Reading a nanobody interface on MsrB, one step at a time

The target is peptide methionine sulfoxide reductase MsrB, and the binder is a nanobody, numbered straight along its chain.
Target sequence: MSNTKPSERDLKSRLTDEQFQVTQQKGTERAFTGKYVDHKADGTYRCVCCDAELFSSTHKYDSGSGWPSFWLPLAGEAVRTVRDESHGMVRDEVVCSACGAHLGHVFPDGPEPTGLRYCINSASLDFAGDD
Starting binder sequence: QVQLQESGGGSVQAGGSLKLSCAASGRTDSIDAMGWFRQAPGQDREFVATILRDGRTYYADSVKGRFTISRDNAKNTGYLQMNSLKPEDTAVYYCAAIVSEGYGSMAPYEYWGQGTQVTVSS

The predicted pose of the binder on its target:
């Protein structure tokens, strides 16, 4: 579901430089540096920009990629994919459906049942624990 | 281009130790991370451990405290010291590398060795 799209000025004042660079400028955090790479708590990962619910901890797994990895989004419309052909390869960019924030990419090298790896920047996420 | 070759696999009784090696050749100065993965028959490939260029290390929960990953940059070789081995550690172990020239953002482990068998008997 779409939430209110924050203005660039509001985001710049609220987000860290890294969060802004990742979500608004299509940046990628350095592998293994994000706060959610090894994060195991039960809960929901929300868009850091608009607070939309994106991923559940129940779909998170250890991929060894250096970024938080999920085999399924929380709901089918939580994220959108956009074809990215940069760097001489084809990747599907993953964006927040509600506000368009850049989240990461999806690859077909994930585990069953989907075979997909949603490879997501920690800097694009804010975690809300169940407890 | 990077080539990886594992060695050091074998059979050991539960509680024992093995040390795996991963010799890298080619454009080894481009390696940002060296990792170990394992795959038992009928299972998905599982992440084991990785070491970054700057020496930071990460471990899967199932091996934390028992396995130690290291690298010798002068020899372009990574190592996995496996202690307190259990039958569930039985698998083919693969060395893999992330390089700076990969897919750019979120580059996957692009280079893989052939694998080395580790068998832990009770």
């Amino acid at each position: 579901m779409s939430n209110t799209k924050p203005s660039e000025r509001d985001l710049k004042s609220r987000l860290t430089d890294e969060q802004f660079q990742v979500t608004q400028q299509k940046g990628t955090e350095r592998a293994f540096t994000g706060k959610y790479v090894d994060h195991k708590a039960d809960g929901t990962y929300r868009c850091v920009c608009c607070d939309a619910e994106l991923f559940s901890s129940t779909h998170k797994y250890d991929s060894g990629s250096g970024w938080p990895s999920f085999w399924l989004p929380l709901a089918g419309e939580a994220v959108r994919t956009v074809r990215d052909e940069s760097h001489g390869m084809v990747r599907d960019e993953v964006v927040c459906s509600a506000c368009g924030a850049h989240l990461g990419h999806v690859f077909p090298d994930g585990p069953e049942p989907t075979g997909l790896r949603y490879c997501i920047n920690s800097a694009s996420l804010d975690f809300a624990g169940d407890d | 281009q990077v080539q990886l070759q594992e060695s050091g696999g074998g059979s050991v009784q539960a509680g024992g130790s093995l040390k795996l090696s991963c010799a890298a050749s080619g454009r080894t100065d481009s390696i940002d991370a060296m990792g170990w993965f394992r795959q038992a028959p009928g299972q998905d490939r599982e992440f084991v451990a990785t070491i970054l260029r700057d020496g930071r290390t990460y471990y899967a929960d199932s091996v934390k405290g028992r396995f130690t990953i290291s690298r010798d940059n002068a020899k372009n070789t990574g190592y996995l010291q496996m202690n307190s081995l259990k039958p569930e550690d039985t698998a083919v172990y693969y060395c893999a590398a992330i390089v700076s020239e990969g897919y750019g953002s979120m580059a996957p482990y692009e280079y893989w060795g052939q694998g080395t068998q580790v068998t832990v008997s009770s």
Every structure and every outcome here is a structure prediction model's opinion of the interface; nothing has been measured in a lab.

The first step makes two changes to the starting design, Y58Q in CDR2 and G102Y in CDR3. In the binder, Y58 lies against the target's F32 and its side chain hydrogen-bonds to the backbone of F32, while G102 has no steady contact. Computed binding goes up by a wide margin, and both changes are carried forward. Q58 keeps its place against F32 and now hydrogen-bonds to the target's D38, and Y102 rests on the target's H87. The binder's T50, R56 and A107 pick up contacts too. A likely reason is the new aromatic surface at 102, but the two changes arrive together, so neither can claim the gain.

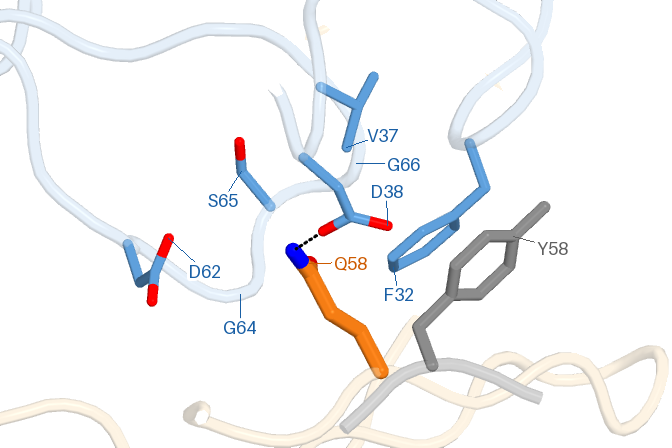
Close-up of Y58Q, with the old side chain in gray, the new one in orange and target residues including F32, D38 and G64 in blue. Here and below, any dashes link polar atoms that lie close in one sampled model; some don't hold up in repeat predictions, and the text doesn't count them.

The next step works on neighbours in CDR3, S105I and M106T. S105 only grazes the target's W67, H87, M89 and R91. M106 is far busier: its side chain sits among T28, W67, G104, F107, C119, I120 and N121, and its backbone hydrogen-bonds to R91. The modelled interface deteriorates badly, and the incumbent stays. I105 does gain a hold on H87 and M89, and T106 adds side-chain hydrogen bonds to R91 and H105, but T106 now reaches only W67, F107 and C119 with its packing. The probable cost is lost hydrophobic bulk at 106, though the pair leaves that unproven.

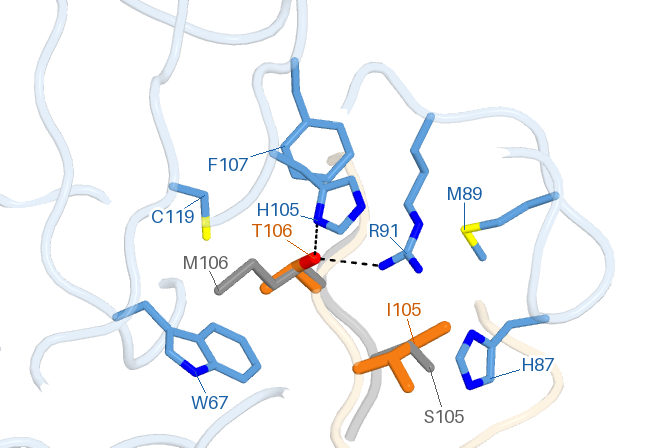
Close-up of S105I and M106T, with target residues including W67, M89, R91 and F107.

Now the incumbent receives Q58Y and S105Y. Q58 lies on F32 and hydrogen-bonds to D38; S105 still makes only its glancing contacts. This version is predicted to bind worse, so it is dropped. Y105 gains a hydrogen bond to H87 and settles against H87 and M89, which looks attractive on paper. Meanwhile Y58 keeps F32 but gives up D38, and the binder's T50 and R56 lose their contacts with G64 and the backbone of A31. Those losses may outweigh the gain at 105.

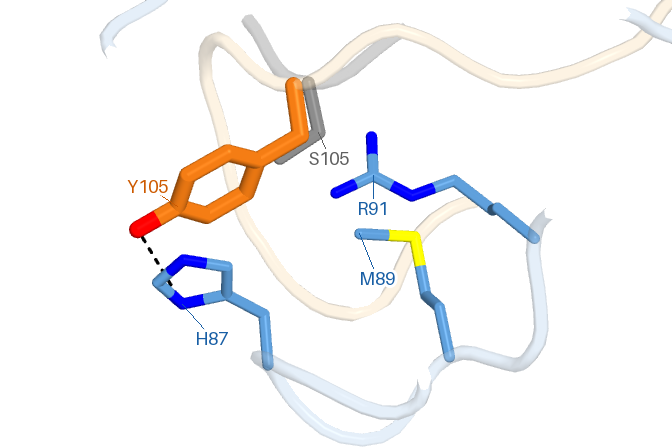
Close-up of S105Y, with the target's H87, M89 and R91.

E101S and A107Y come next, both in CDR3. E101 brushes H87 and G88 on the target, and A107 offers a backbone hydrogen bond to R117. The changes are predicted to weaken binding severely, and the incumbent holds. The whole pose shifts. S101 touches nothing steadily, and Y107 merely skims D109 and R117, without the backbone hydrogen bond. I98 finds F32, but that is little compensation. Tyrosine is much larger than alanine, so crowding at 107 is a fair suspicion, with E101S as a possible accomplice.

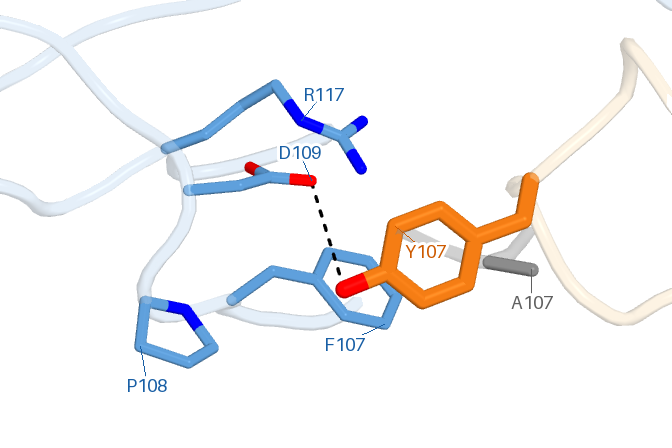
Close-up of A107Y, with the target's F107, P108, D109 and R117.

S105I returns in the following step, this time beside M106S. The old residues are those already described: S105 at the edge of the contact, M106 deep in its cluster of target residues. Computed binding again goes down steeply, and nothing is kept. I105 leans on H87 and M89 as before. S106 retains the backbone hydrogen bond to R91 and adds side-chain hydrogen bonds to R91 and H105, yet it packs only against W67 and F107. As with threonine, a small polar side chain probably cannot replace methionine's greasy bulk, even with extra hydrogen bonds.

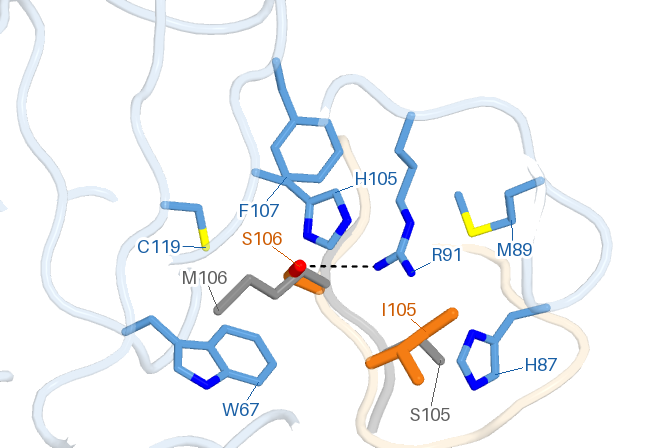
Close-up of S105I and M106S, with target residues including W67, H87, R91 and F107.

The next pair is R56K in CDR2 and I98F at the start of CDR3. R56 hydrogen-bonds to the backbone of A31, but its positive charge also sits close to the target's R30. I98 just reaches S65. The modelled interface deteriorates, and the incumbent remains. K56 switches its hydrogen bond to the backbone of F32, and F98 gains contact with W67. Against that, M106 and A107 both lose their backbone hydrogen bonds, to R91 and R117, and T50 lets go of G64. The larger ring at 98 may be disturbing CDR3, but the pair doesn't settle it.

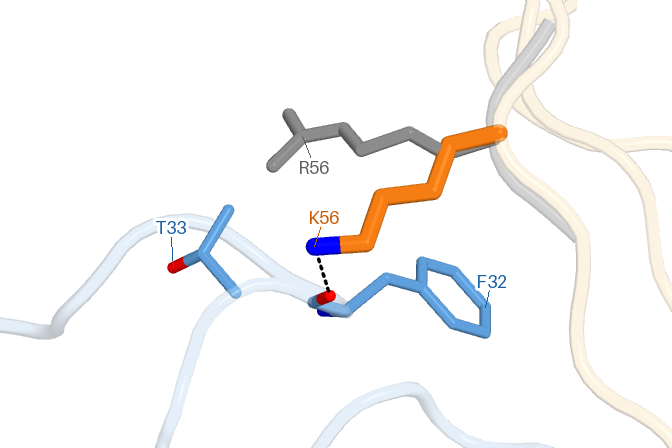
Close-up of R56K, with the old binder laid onto the new pose and the target's F32 and T33 drawn.

Four changes now go in together: A33R in CDR1, Q58Y in CDR2, and S105Y and A107V in CDR3. A33 touches nothing steadily, Q58 has F32 and D38, S105 has its light contacts, and A107 has its backbone hydrogen bond to R117. This combination is predicted to bind better, and all four changes join the incumbent. R33 hydrogen-bonds to the backbone of S65, Y58 and Y105 rest on F32 and on H87 with M89, and V107 lightly meets M89, F107 and R117. Y102 moves from H87 to M89, and the framework's D44 reaches P111 and E112. Q58Y and S105Y fared worse as a pair, so the improvement seems to depend on A33R, A107V or both, perhaps through R33's added polar contact.

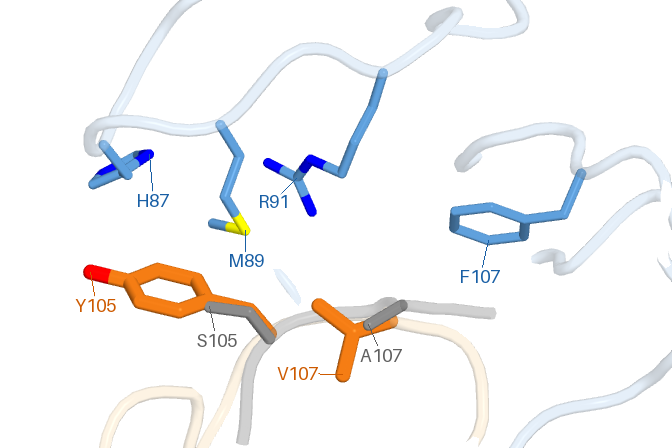
Close-up of S105Y and A107V, with the target's H87, M89, R91 and F107.

From this new incumbent, the next step tries T50N in CDR2 and G104Y in CDR3. T50 sits against F32, and G104 has slight contact with T28. The outcome is weaker computed binding, and both changes are discarded. On contacts alone that is puzzling: N50 keeps F32 and gains a hydrogen bond to the backbone of G64, Y58 picks up D38, and Y104 touches T28 and R30 only lightly. Nothing in the listed contacts explains the drop.

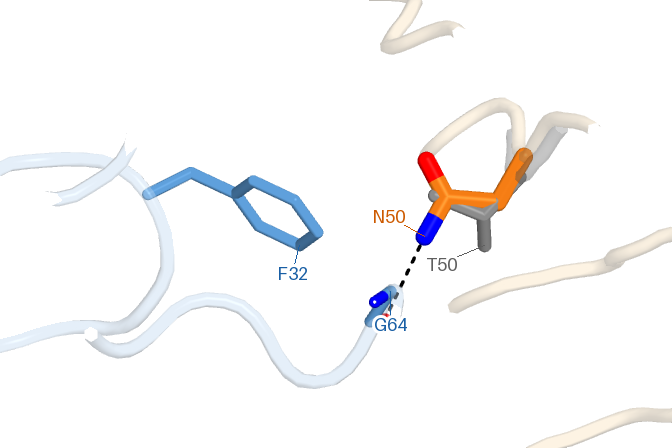
Close-up of T50N, with the target's F32 and G64.

D32E in CDR1 and R56N in CDR2 follow. Neither D32 nor R56 has a steady target contact in the incumbent, R56 having lost its earlier one. Computed binding goes up, and both changes are kept. Oddly, E32 and N56 make no steady contact either, so the contacts don't account for the result. One possibility is charge: D32E leaves the charge as it was, whereas R56N removes a positive one from a region where the target presents R30.

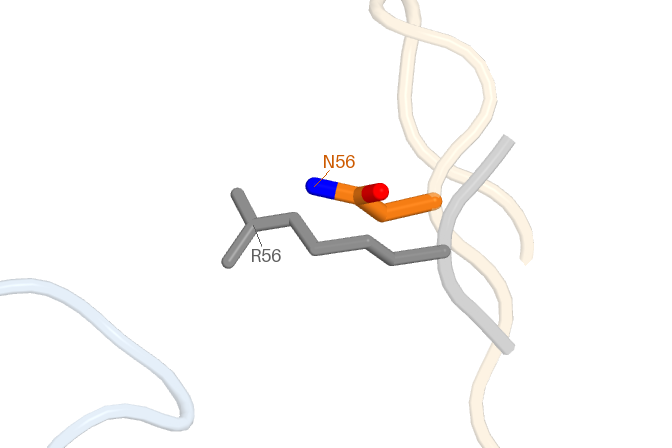
Close-up of R56N, where no target residue is close enough to be drawn.

Next, R33A and Y105D are made together. R33 holds the backbone of S65 by a hydrogen bond, while Y105 hydrogen-bonds to H87 and lies over H87 and M89. The pair is predicted to weaken binding by a large amount, so the incumbent stands. D105 forms a salt bridge with R91 and hydrogen bonds to T28 and H87, but it gives up the packing on H87 and M89, and A33 has no steady contact. The new polar links apparently don't repay the lost aromatic surface and the missing R33 bond.

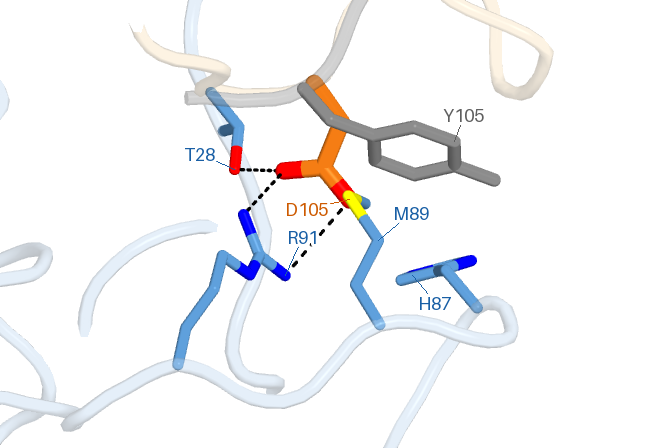
Close-up of Y105D, with the target's T28, H87, M89 and R91.

Back in CDR2, the step is L52A with D54S. L52 packs against F32, and D54 has no steady contact. Computed binding barely moves, and the incumbent is retained. A52 loses F32, and S54 still touches nothing. R33 also drops its hydrogen bond to S65, while Y58 gains D38 and Y109 gains a hydrogen bond to the backbone of G64. Those gains may balance the losses, which suggests that L52's contact is replaceable.

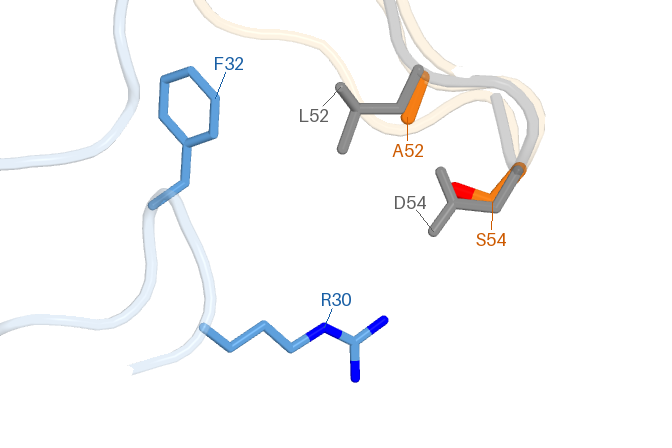
Close-up of L52A and D54S, with the target's R30 and F32.

D54E and M106A come next. D54 is still without a steady contact, and M106 still fills its pocket of target residues, from T28 and W67 to I120 and N121. The modelled interface deteriorates drastically, and the incumbent survives. E54 makes no steady contact, and A106 keeps only W67, without even the backbone hydrogen bond to R91. The loss of hydrophobic volume at 106 is the likelier culprit, since position 54 is idle before and after.

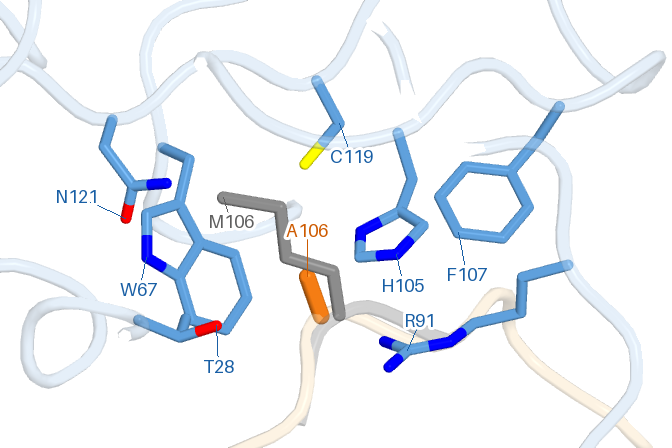
Close-up of M106A, with target residues including T28, W67, F107, C119 and N121.

R33A and Y105D reappear, now with L52W and N56R. R33 has S65, L52 has F32, Y105 has H87 and M89, and N56 has nothing steady. This quartet is predicted to bind much worse, and none of it is kept. W52 still lies on F32, R56 just brushes A31 and F32, and A33 has no steady contact. D105 again forms its salt bridge with R91, plus a hydrogen bond to T28, and again loses its packing. Trading an aromatic ring for a small charged group is a plausible cause, though four changes blur the blame.

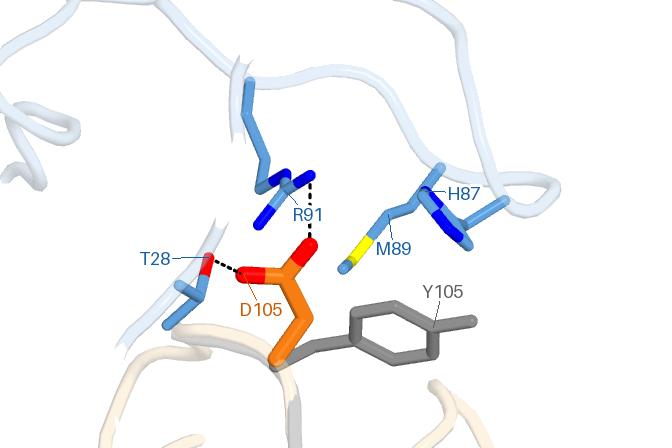
Close-up of Y105D, with the target's T28, H87, M89 and R91.

The next two changes trim side chains: Y58F in CDR2 and Y103A in CDR3. Y58 packs on F32, and Y103 has marginal contact with R30. The prediction is essentially level with the incumbent, which therefore stays. F58 keeps F32, and A103 has no steady contact. The aromatic ring at 58 is probably what matters there, with its hydroxyl optional.

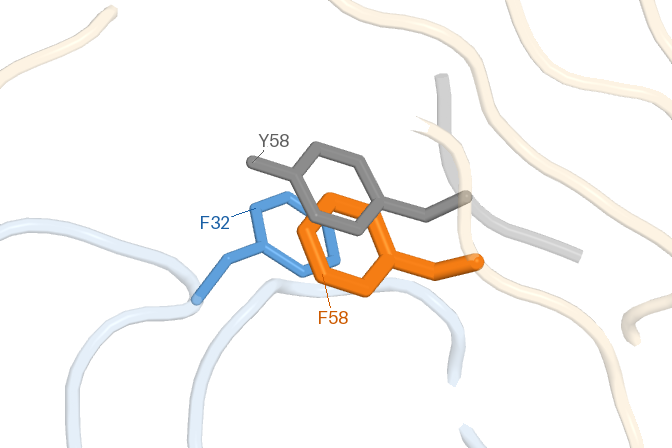
Close-up of Y58F, with the target's F32.

A charged set follows: Y58K, Y102R, G104D and Y105K. Y58 covers F32, Y102 covers M89, G104 grazes T28, and Y105 engages H87 and M89. Computed binding goes down, and the incumbent is unchanged. K58 keeps F32 and adds a salt bridge to D38, K105 still packs on H87 and M89 but loses the hydrogen bond, R102 has no steady contact, and D104 only skirts T28 and E29. Three aromatic rings disappear at once, and one salt bridge seems too little in return.

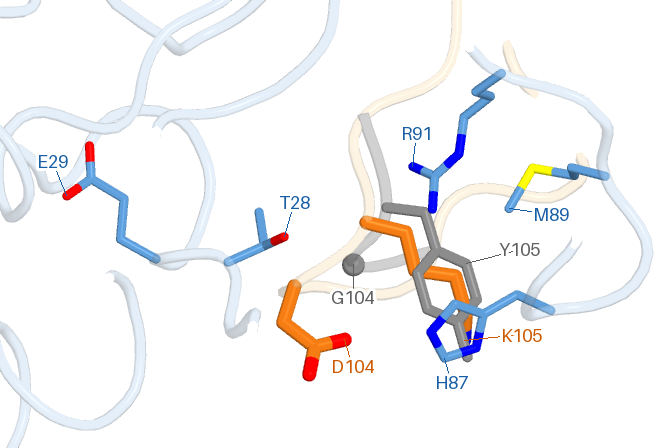
Close-up of G104D and Y105K, with the target's T28, E29, H87, M89 and R91.

The next step pairs Y102D with V107S. Y102 rests on M89, and V107 has light contact with M89, F107 and R117. The pair is predicted to bind worse and is set aside. D102 makes no steady contact, S107 touches only M89, and D44 loses its packing on E112. Both changes swap hydrophobic surface for polar groups beside a methionine, which is a reasonable, if shared, explanation.

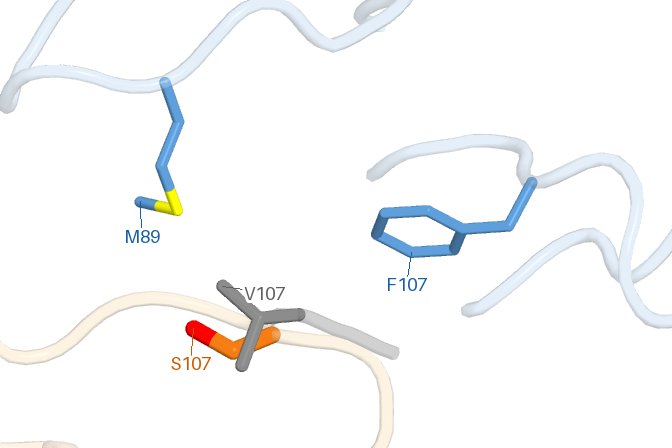
Close-up of V107S, with the target's M89 and F107.

That was the last step, and the best design overall is the incumbent that took in D32E and R56N. Relative to the start it carries D32E, A33R, R56N, G102Y, S105Y and A107V, with position 58 back to tyrosine, and it is predicted to bind far better.
Final binder sequence: QVQLQESGGGSVQAGGSLKLSCAASGRTDSIERMGWFRQAPGQDREFVATILRDGNTYYADSVKGRFTISRDNAKNTGYLQMNSLKPEDTAVYYCAAIVSEYYGYMVPYEYWGQGTQVTVSS

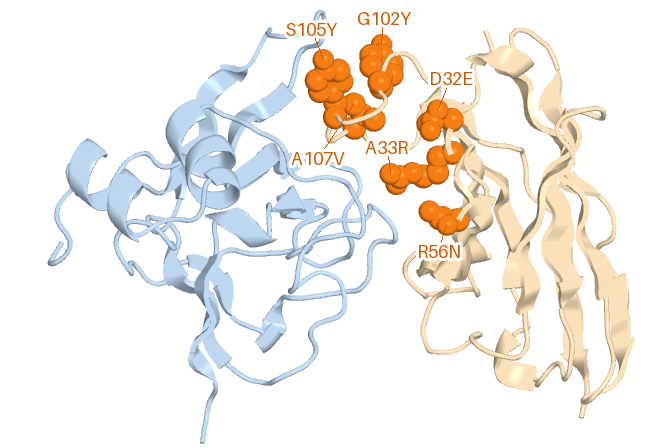
The whole final complex, with the target in pale blue, the binder in pale orange and the side chains that differ from the start as orange spheres.

So what does this target want from a binder? Above all, the predictions favor a long hydrophobic side chain at 106, set among W67, F107, C119 and their neighbours. Threonine, serine and alanine all come with large predicted losses, each time beside a second change, and added hydrogen bonds never make up the difference. Around H87 and M89, they favor tyrosine at 102 and 105. Aspartate at 105 appears only in much weaker designs despite its salt bridge with R91, and charged residues at 102 appear only in weaker ones. Tyrosine at 105 still needs the right company, as its two outings show. At 107, small hydrophobic residues look suitable, while tyrosine and serine sit in losing pairs.

Against F32, an aromatic ring at 58 serves well, although glutamine also appears in a strong early design; leucine at 52 seems dispensable. At 33, arginine's bond to S65 looks useful but is never tested alone. At 56, near R30, asparagine is favored over a positive charge, again with some doubt. The contacts of D44, F47 and D61 are never tested by a change, so leaving them alone is simply the cautious choice. The broad pattern is to protect hydrophobic and aromatic cover first, and to distrust a new polar contact that costs it.